How can an antibody recognize a surface crowded with charges of both signs? This site on ribonuclease VapC, from candidate division MSBL1, mixes glutamates and aspartates with lysines and arginines, leaving only scattered nonpolar patches. Any charged group that a binder covers loses water and needs a partner in return.

Target sequence: MVLVDTTFIIDVMKRVPEAIDKAEELERSSEETRIPTPVIFELCEGIERSDHPIEKWEKVMRVLASFLEAPLNSKHAREAGRKSGRLIREGKALDPINVLIGGMATAEGEFLVTRDGDFERIPGVKVEGY

Starting antibody Fv: VH: QVQLQQSGADLVRPGASVKLSCTASGFEVINFPIHWVKQRPEQGLEWIGRIEIKSGSIKYAPKFQDKATLTADTSSNTAYLQLSSLTSEDTAVYYCGRGPYIDSWGQGTTLTVSS VL: DIVMTQSQKLMSTSVGDRVSITCKASQIIDEVVAWYQQKPGQSPKPLIYLASERQTGVPDRFTGSGSGTDFTLTINNVQSDDLADYFCLQYYSYPYTFGAGTKLELK

Backbone model:
Amino acid sequence: MVLVDTTFIIDVMKRVPEAIDKAEELERSSEETRIPTPVIFELCEGIERSDHPIEKWEKVMRVLASFLEAPLNSKHAREAGRKSGRLIREGKALDPINVLIGGMATAEGEFLVTRDGDFERIPGVKVEGY
Amino acid sequence: QVQLQQSGADLVRPGASVKLSCTASGFEVINFPIHWVKQRPEQGLEWIGRIEIKSGSIKYAPKFQDKATLTADTSSNTAYLQLSSLTSEDTAVYYCGRGPYIDSWGQGTTLTVSS
Amino acid sequence: DIVMTQSQKLMSTSVGDRVSITCKASQIIDEVVAWYQQKPGQSPKPLIYLASERQTGVPDRFTGSGSGTDFTLTINNVQSDDLADYFCLQYYSYPYTFGAGTKLELK
């Protein structure tokens, strides 16, 4: 299984060539690709803050239909909470949603497809760029 | 911390070949596309191409397709740009960078082609 | 190849001013544009991606706008540290192409 983050989904919607090439590669692979539910949170938040939420929602729903979801659970939250607490103590606090996504990837031992460099700062997260 | 460390300045003769290196720290080159960019004062920035090791995908700008060869060595975490049949037009600063838009850049390598 | 045109090669300004640097694409490229700052002897530094999204660590006084063919980098409250060359990049299609750059200097 491979997890994808918000930056990858946005780049696919914007038809960034590197993101499209990565999406085609993932589609050809035997690995299942899933969207963490905290990513769904970020996408919905971004749509409702936008100028044209109804139109953007339709576009996002079409992209989401191409992927299965990975639900956030208690195991993921405990892993993310430990990582977030350590980062805060070290003066390296990151966006809590990113730490939740990183905690999911770590807890499941899965790669996270992203262009957001902050994930490389989360201990144990395996990042696959595009 | 993401860093790209490039090889030092080089002075080469016309007709030769050169291989420039770009060593990553803070990430594995197998997991990210590596881009190469040429900079000359009068021509500005020119995208040479990019290599994605995991997929084996290599893209070149048409202008560089017969000039440049992109390779990498995962064991040393290093990407390479090889330039062949060097001319004075190849005198430039060469950057490596990490995609999808180039958000992390090496410090650059100055190549001088002189007879 | 998509040509990215920065019509102003040199712009003179004063500390505290607002400056707009423009970039025009030779075809529609949606929002797939990045902006870079480059100081003498340094590698380019990313400022903006997807036309309007600020790279982490870039001050709020840098903003990007535009869609389609016309793109603008705006620097509010210009500071002496903002003296640099500014380049746009389209990464909408291969090959990626840069604008020729706009040099910002103080009066």

All structures here are models, and every gain, loss or tie in binding is computed rather than measured. Binder residues are marked HC (heavy chain) or LC (light chain) and numbered sequentially along each chain; unmarked residues belong to the target. Each round is compared with the parent sequence, the best design so far.

Q: HC Arg98 forms a salt bridge with Glu120, and HC Pro100 rests against Glu18, Arg115 and Tyr130. What happens with HC Arg98 to Tyr and HC Pro100 to Asp?

A: Predicted affinity is much lower, and the parent sequence stays. The variant cannot be placed reliably on the target. Removing a positive charge and adding a negative one probably suits this acidic neighborhood poorly, though the two effects cannot be separated.

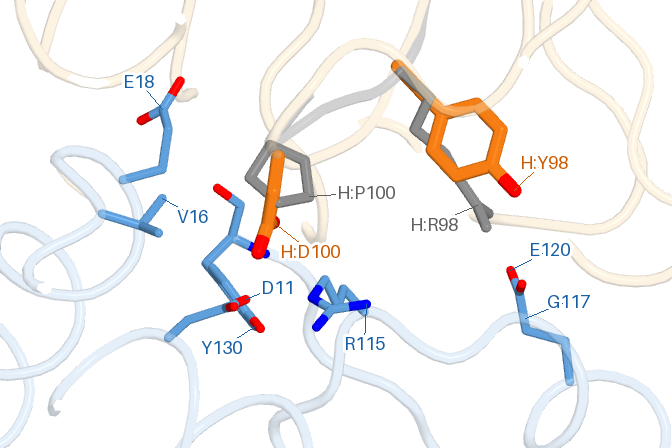
HC Arg98 to Tyr and HC Pro100 to Asp, overlaid on the parent pose near Glu18, Arg115 and Glu120, with old side chains gray, new ones orange and target residues blue. Throughout, dashed lines are the polar contacts of just the one model drawn; a bond that most other predictions lack is treated as absent in the text.

Q: HC Tyr101 lies against Arg115, while LC Val32 only grazes Lys14 and Val16. How do HC Tyr101 to Phe and LC Val32 to Leu fare?

A: The pair comes out far ahead in the prediction and becomes the parent sequence. HC Phe101 keeps the Arg115 contact and adds a backbone hydrogen bond with Glu18, which LC Tyr96 now also engages. The longer LC Leu32 reaches Val16. Better nonpolar packing may contribute, but neither mutation can be credited alone.

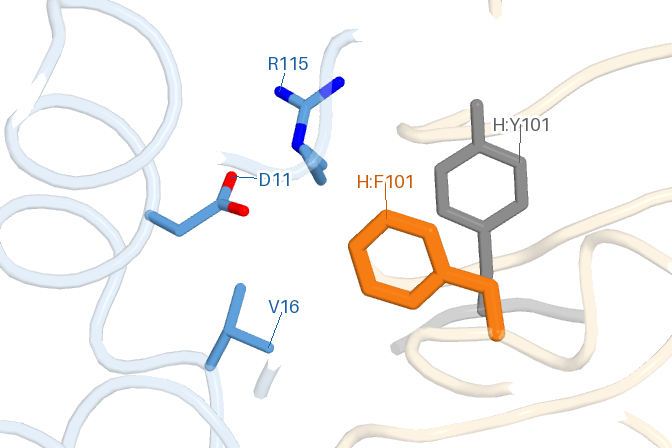
HC Tyr101 to Phe, with Asp11, Val16 and Arg115.

Q: HC Arg50 pairs with Glu18 and Asp21 and hydrogen-bonds to the Tyr130 backbone. LC Tyr94 touches Pro17 and hydrogen-bonds to Asp21. What about HC Arg50 to Lys with LC Tyr94 to Ile?

A: Predicted affinity falls sharply, so both are dropped. HC Lys50 keeps only the Glu18 salt bridge, and LC Ile94 has no lasting contact. Asp21 loses both partners, which may explain the cost.

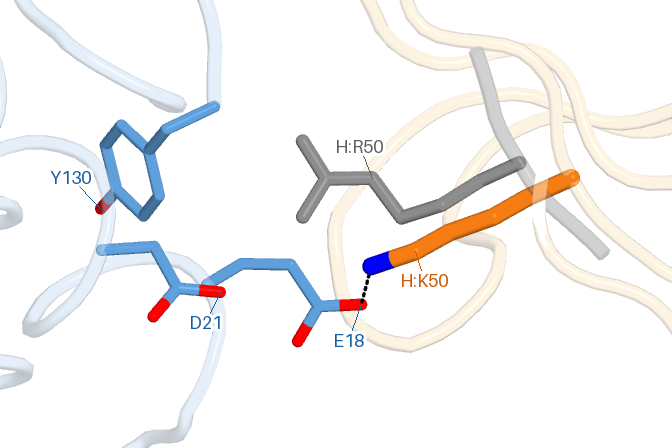
HC Arg50 to Lys, with Glu18, Asp21 and Tyr130.

Q: At the same two positions around Asp21, what follows from HC Arg50 to Trp and LC Tyr94 to Trp?

A: This variant lands far behind in the prediction and is set aside. The binder shifts on the target, and neither tryptophan holds a contact. The bulky rings may not fit together here.

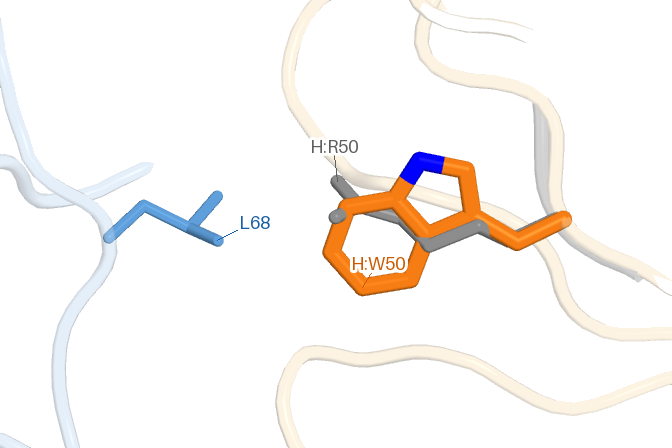
HC Arg50 to Trp, with the old binder overlaid on the new pose and Leu68 drawn.

Q: HC Ile102, in CDR-H3, makes no sustained contact with the target. What does HC Ile102 to Pro do?

A: Predicted affinity is higher, and the mutation joins the parent sequence. The proline stays out of contact too, while HC Pro100 loses Tyr130 and HC Phe101 loses Arg115. The contacts do not explain the gain; proline may favor a useful loop shape.

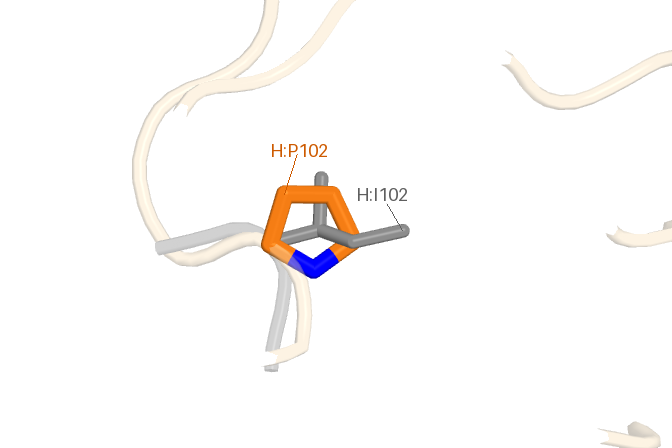
HC Ile102 to Pro, with no target residue near enough to draw.

Q: HC Pro100 now rests on Arg115, and LC Leu32 on Val16. How does HC Pro100 to Ala perform with LC Leu32 back to Val?

A: Predicted affinity is far lower, and neither is kept. HC Ala100 meets Glu18 and Tyr130, but LC Val32 hardly reaches Val16, and HC Phe101 and LC Tyr96 lose their hydrogen bonds with Glu18. This fits a role for the leucine, although losing proline's rigidity could also matter.

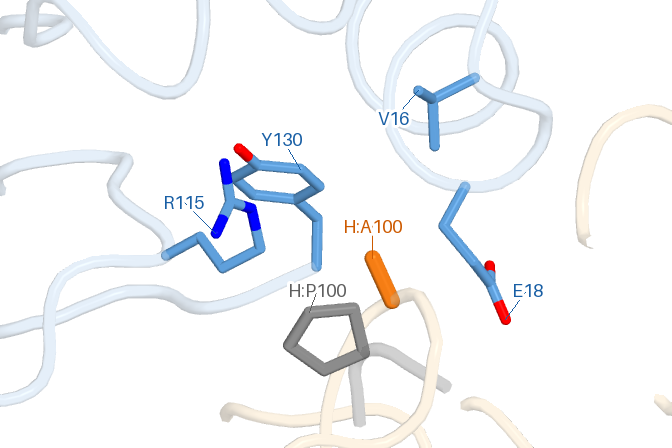
HC Pro100 to Ala, with Val16, Glu18, Arg115 and Tyr130.

Q: HC Arg98 pairs with Glu120. What is the effect of HC Arg98 to Ser alone?

A: It comes out far behind in the prediction and is discarded. No dependable pose emerges. Like tyrosine earlier, serine lacks the positive charge, suggesting that this salt bridge anchors the interface.

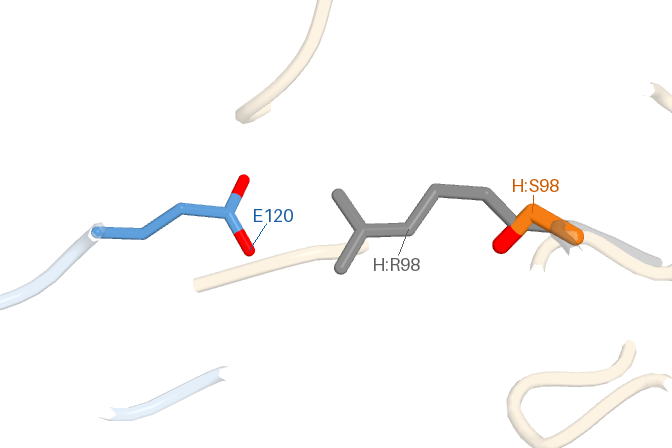
HC Arg98 to Ser, overlaid on the parent pose beside Glu120.

Q: HC Pro100 contacts Arg115, and LC Ser93 just brushes Pro17. What comes of HC Pro100 to Leu and LC Ser93 to Gly?

A: Predicted affinity is lower, leaving the parent sequence in place. HC Leu100 spreads over Val16, Glu18, Arg115 and Tyr130, while LC Gly93 has no stable contact. Glu18 gains a hydrogen bond from LC Tyr94 but loses those with HC His35 and HC Phe101. Both mutations may loosen their loops, offsetting the extra packing.

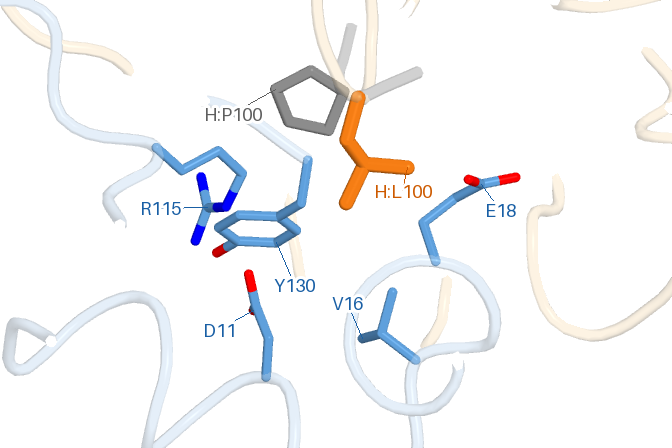
HC Pro100 to Leu, with Val16, Glu18, Arg115 and Tyr130.

Q: HC Lys54 lies along Glu128 and forms a salt bridge with it. How does HC Lys54 to Phe compare?

A: Predicted affinity drops steeply, so the lysine stays. The model finds no trustworthy placement. An aromatic ring cannot balance a carboxylate's charge, which suggests that this salt bridge is another anchor.

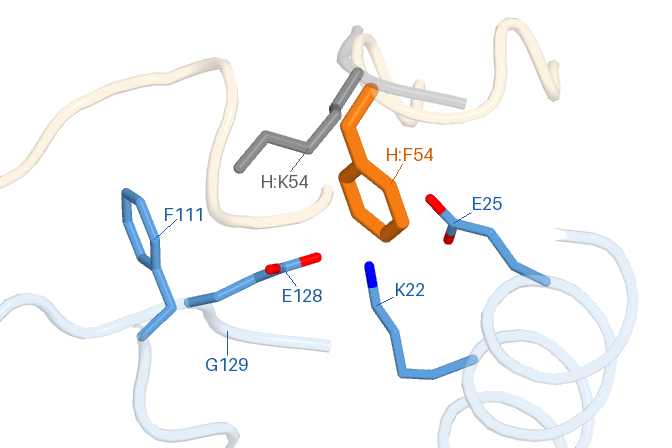
HC Lys54 to Phe, overlaid on the parent pose near Phe111, Glu128 and Gly129.

Q: HC Arg50 currently touches Glu18 and pairs with Asp21. What does HC Arg50 to His change?

A: Predicted affinity is about level, and the parent sequence is retained. Histidine keeps the Glu18 contact without the Asp21 salt bridge, so that bridge appears dispensable. This casts suspicion on the loss of LC Tyr94 in the earlier paired mutations, without proving it responsible.

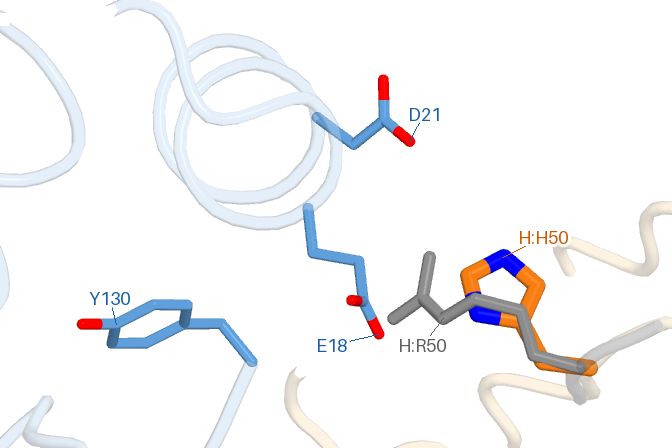
HC Arg50 to His, with Glu18, Asp21 and Tyr130.

Q: HC Phe27 sits at the fringe, scarcely touching Glu120. What results from HC Phe27 to Arg?

A: The variant comes out behind in the prediction and is not adopted. The arginine forms no salt bridge, and HC Ser55 loses contact with Glu25. The cause is unclear, though the phenylalanine may support the shape of CDR-H1.

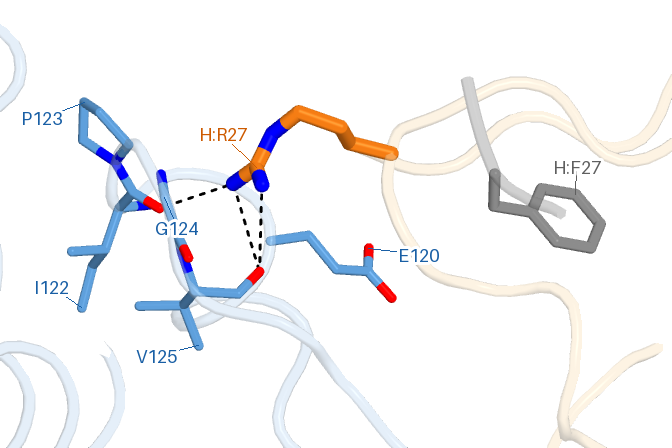
HC Phe27 to Arg, with Glu120, Pro123 and Val125.

Q: HC Glu52 pairs with Lys22 but sits near the like-charged Glu25, and HC Gly99 grazes Glu18. What about HC Glu52 to Arg with HC Gly99 to Arg?

A: Predicted affinity is higher, and both enter the parent sequence. HC Arg52 forms salt bridges with Glu18 and Glu25 and hydrogen-bonds to the backbones of Glu18 and Tyr130. HC Arg99 pairs with Glu120 and hydrogen-bonds to the Arg115 backbone. Together these gains seem to outweigh the new repulsion from Lys22 and the loss of Glu18's hydrogen bonds with HC His35 and HC Phe101.

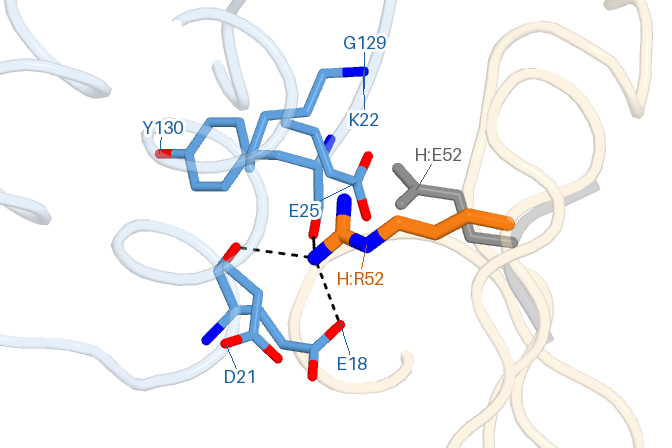
HC Glu52 to Arg, with Glu18, Lys22, Glu25 and Tyr130.

Q: HC Arg52 links Glu18, Glu25 and Tyr130, while LC Leu32 covers Val16. How do HC Arg52 to Ser and LC Leu32 to Arg fare?

A: They finish far behind in the prediction, and neither is carried forward. HC Ser52 holds no contact. LC Arg32 touches Val16 and hydrogen-bonds to the Lys14 backbone. Serine is probably too short to replace the arginine's network, and a positive charge beside Lys14 may add to the cost.

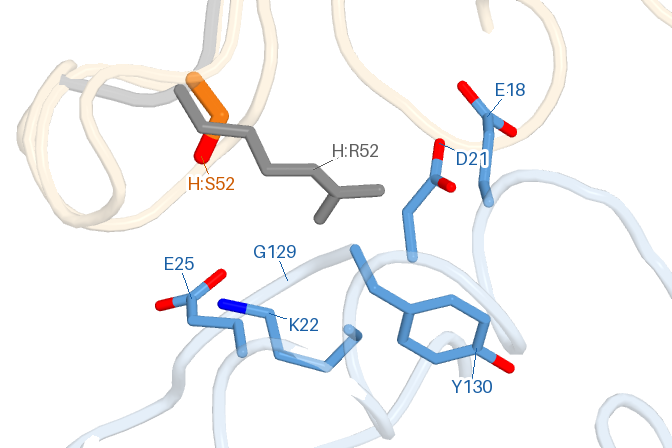
HC Arg52 to Ser, with Glu18, Glu25 and Tyr130.

Q: HC Arg52 has those same partners, and LC Tyr49 lies against Arg115 and hydrogen-bonds to it. What follows from HC Arg52 to Trp and LC Tyr49 to Asn?

A: Predicted affinity is lower, so the parent sequence stands. Tryptophan covers Asp21, Lys22, Glu25 and Tyr130 but makes no salt bridges, and LC Asn49 hardly reaches Arg115. Either loss could be responsible.

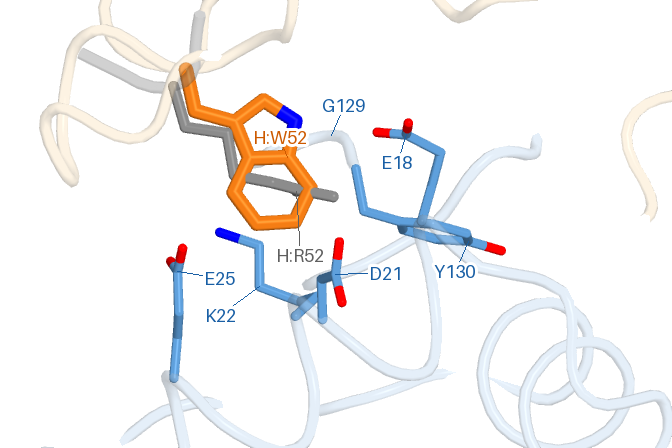
HC Arg52 to Trp, with Asp21, Lys22, Glu25 and Tyr130.

Q: With HC Arg52 spanning Glu18 and Glu25 and LC Leu50 resting on Lys14, what do HC Arg52 to Asn and LC Leu50 to Ile bring?

A: The prediction puts them far behind, and both are dropped. LC Ile50 keeps the Lys14 contact, whereas HC Asn52 only skims Lys22 and Glu25. The missing arginine is the likelier cause, though it is never replaced on its own.

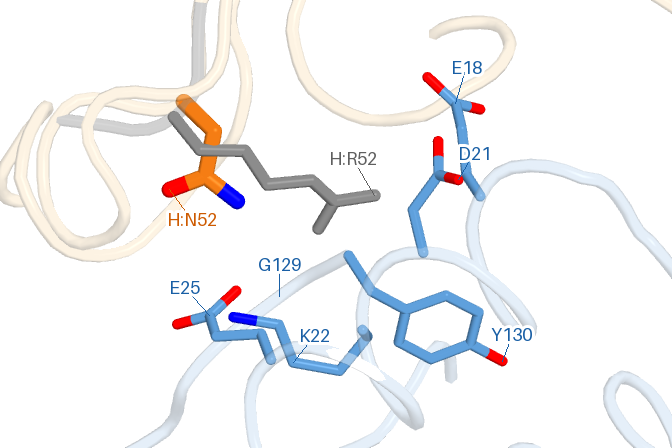
HC Arg52 to Asn, with Glu18, Lys22, Glu25 and Tyr130.

The best design overall carries HC Arg52, HC Arg99, HC Phe101, HC Pro102 and LC Leu32. Its modelled interface is confident, and its predicted affinity is much higher than at the start.

Final sequence: VH: QVQLQQSGADLVRPGASVKLSCTASGFEVINFPIHWVKQRPEQGLEWIGRIRIKSGSIKYAPKFQDKATLTADTSSNTAYLQLSSLTSEDTAVYYCGRRPFPDSWGQGTTLTVSS VL: DIVMTQSQKLMSTSVGDRVSITCKASQIIDELVAWYQQKPGQSPKPLIYLASERQTGVPDRFTGSGSGTDFTLTINNVQSDDLADYFCLQYYSYPYTFGAGTKLELK

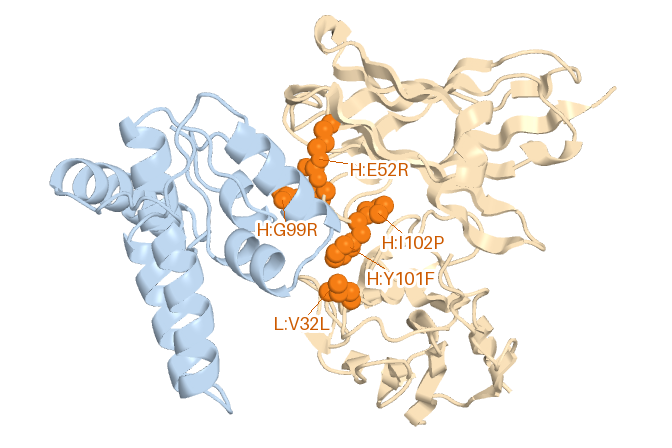
The final complex, with the target pale blue, the binder pale orange and side chains that differ from the start as orange spheres.

For this target, the predictions favor long, positively charged side chains that reach its carboxylates. The clearest cases are HC Arg98 at Glu120 and HC Lys54 at Glu128. Arginines at HC 52, between Glu18 and Glu25, and HC 99, beside Glu120, are favored as a pair, while HC 50 tolerates histidine.

On the light chain, the favored designs place leucine at LC 32 against Val16, with tyrosines at LC 94 and LC 96 around Glu18 and at LC 49 against Arg115. They also have HC Pro100, HC Phe101 and HC Pro102 in CDR-H3, though among all these residues only HC Pro102 is tested alone.

The predictions argue against neutral replacements for the anchoring charges, paired tryptophans near Asp21, and arginine at HC 27, where it finds no partner. Positive charge appears useful where it can actually reach an acidic group.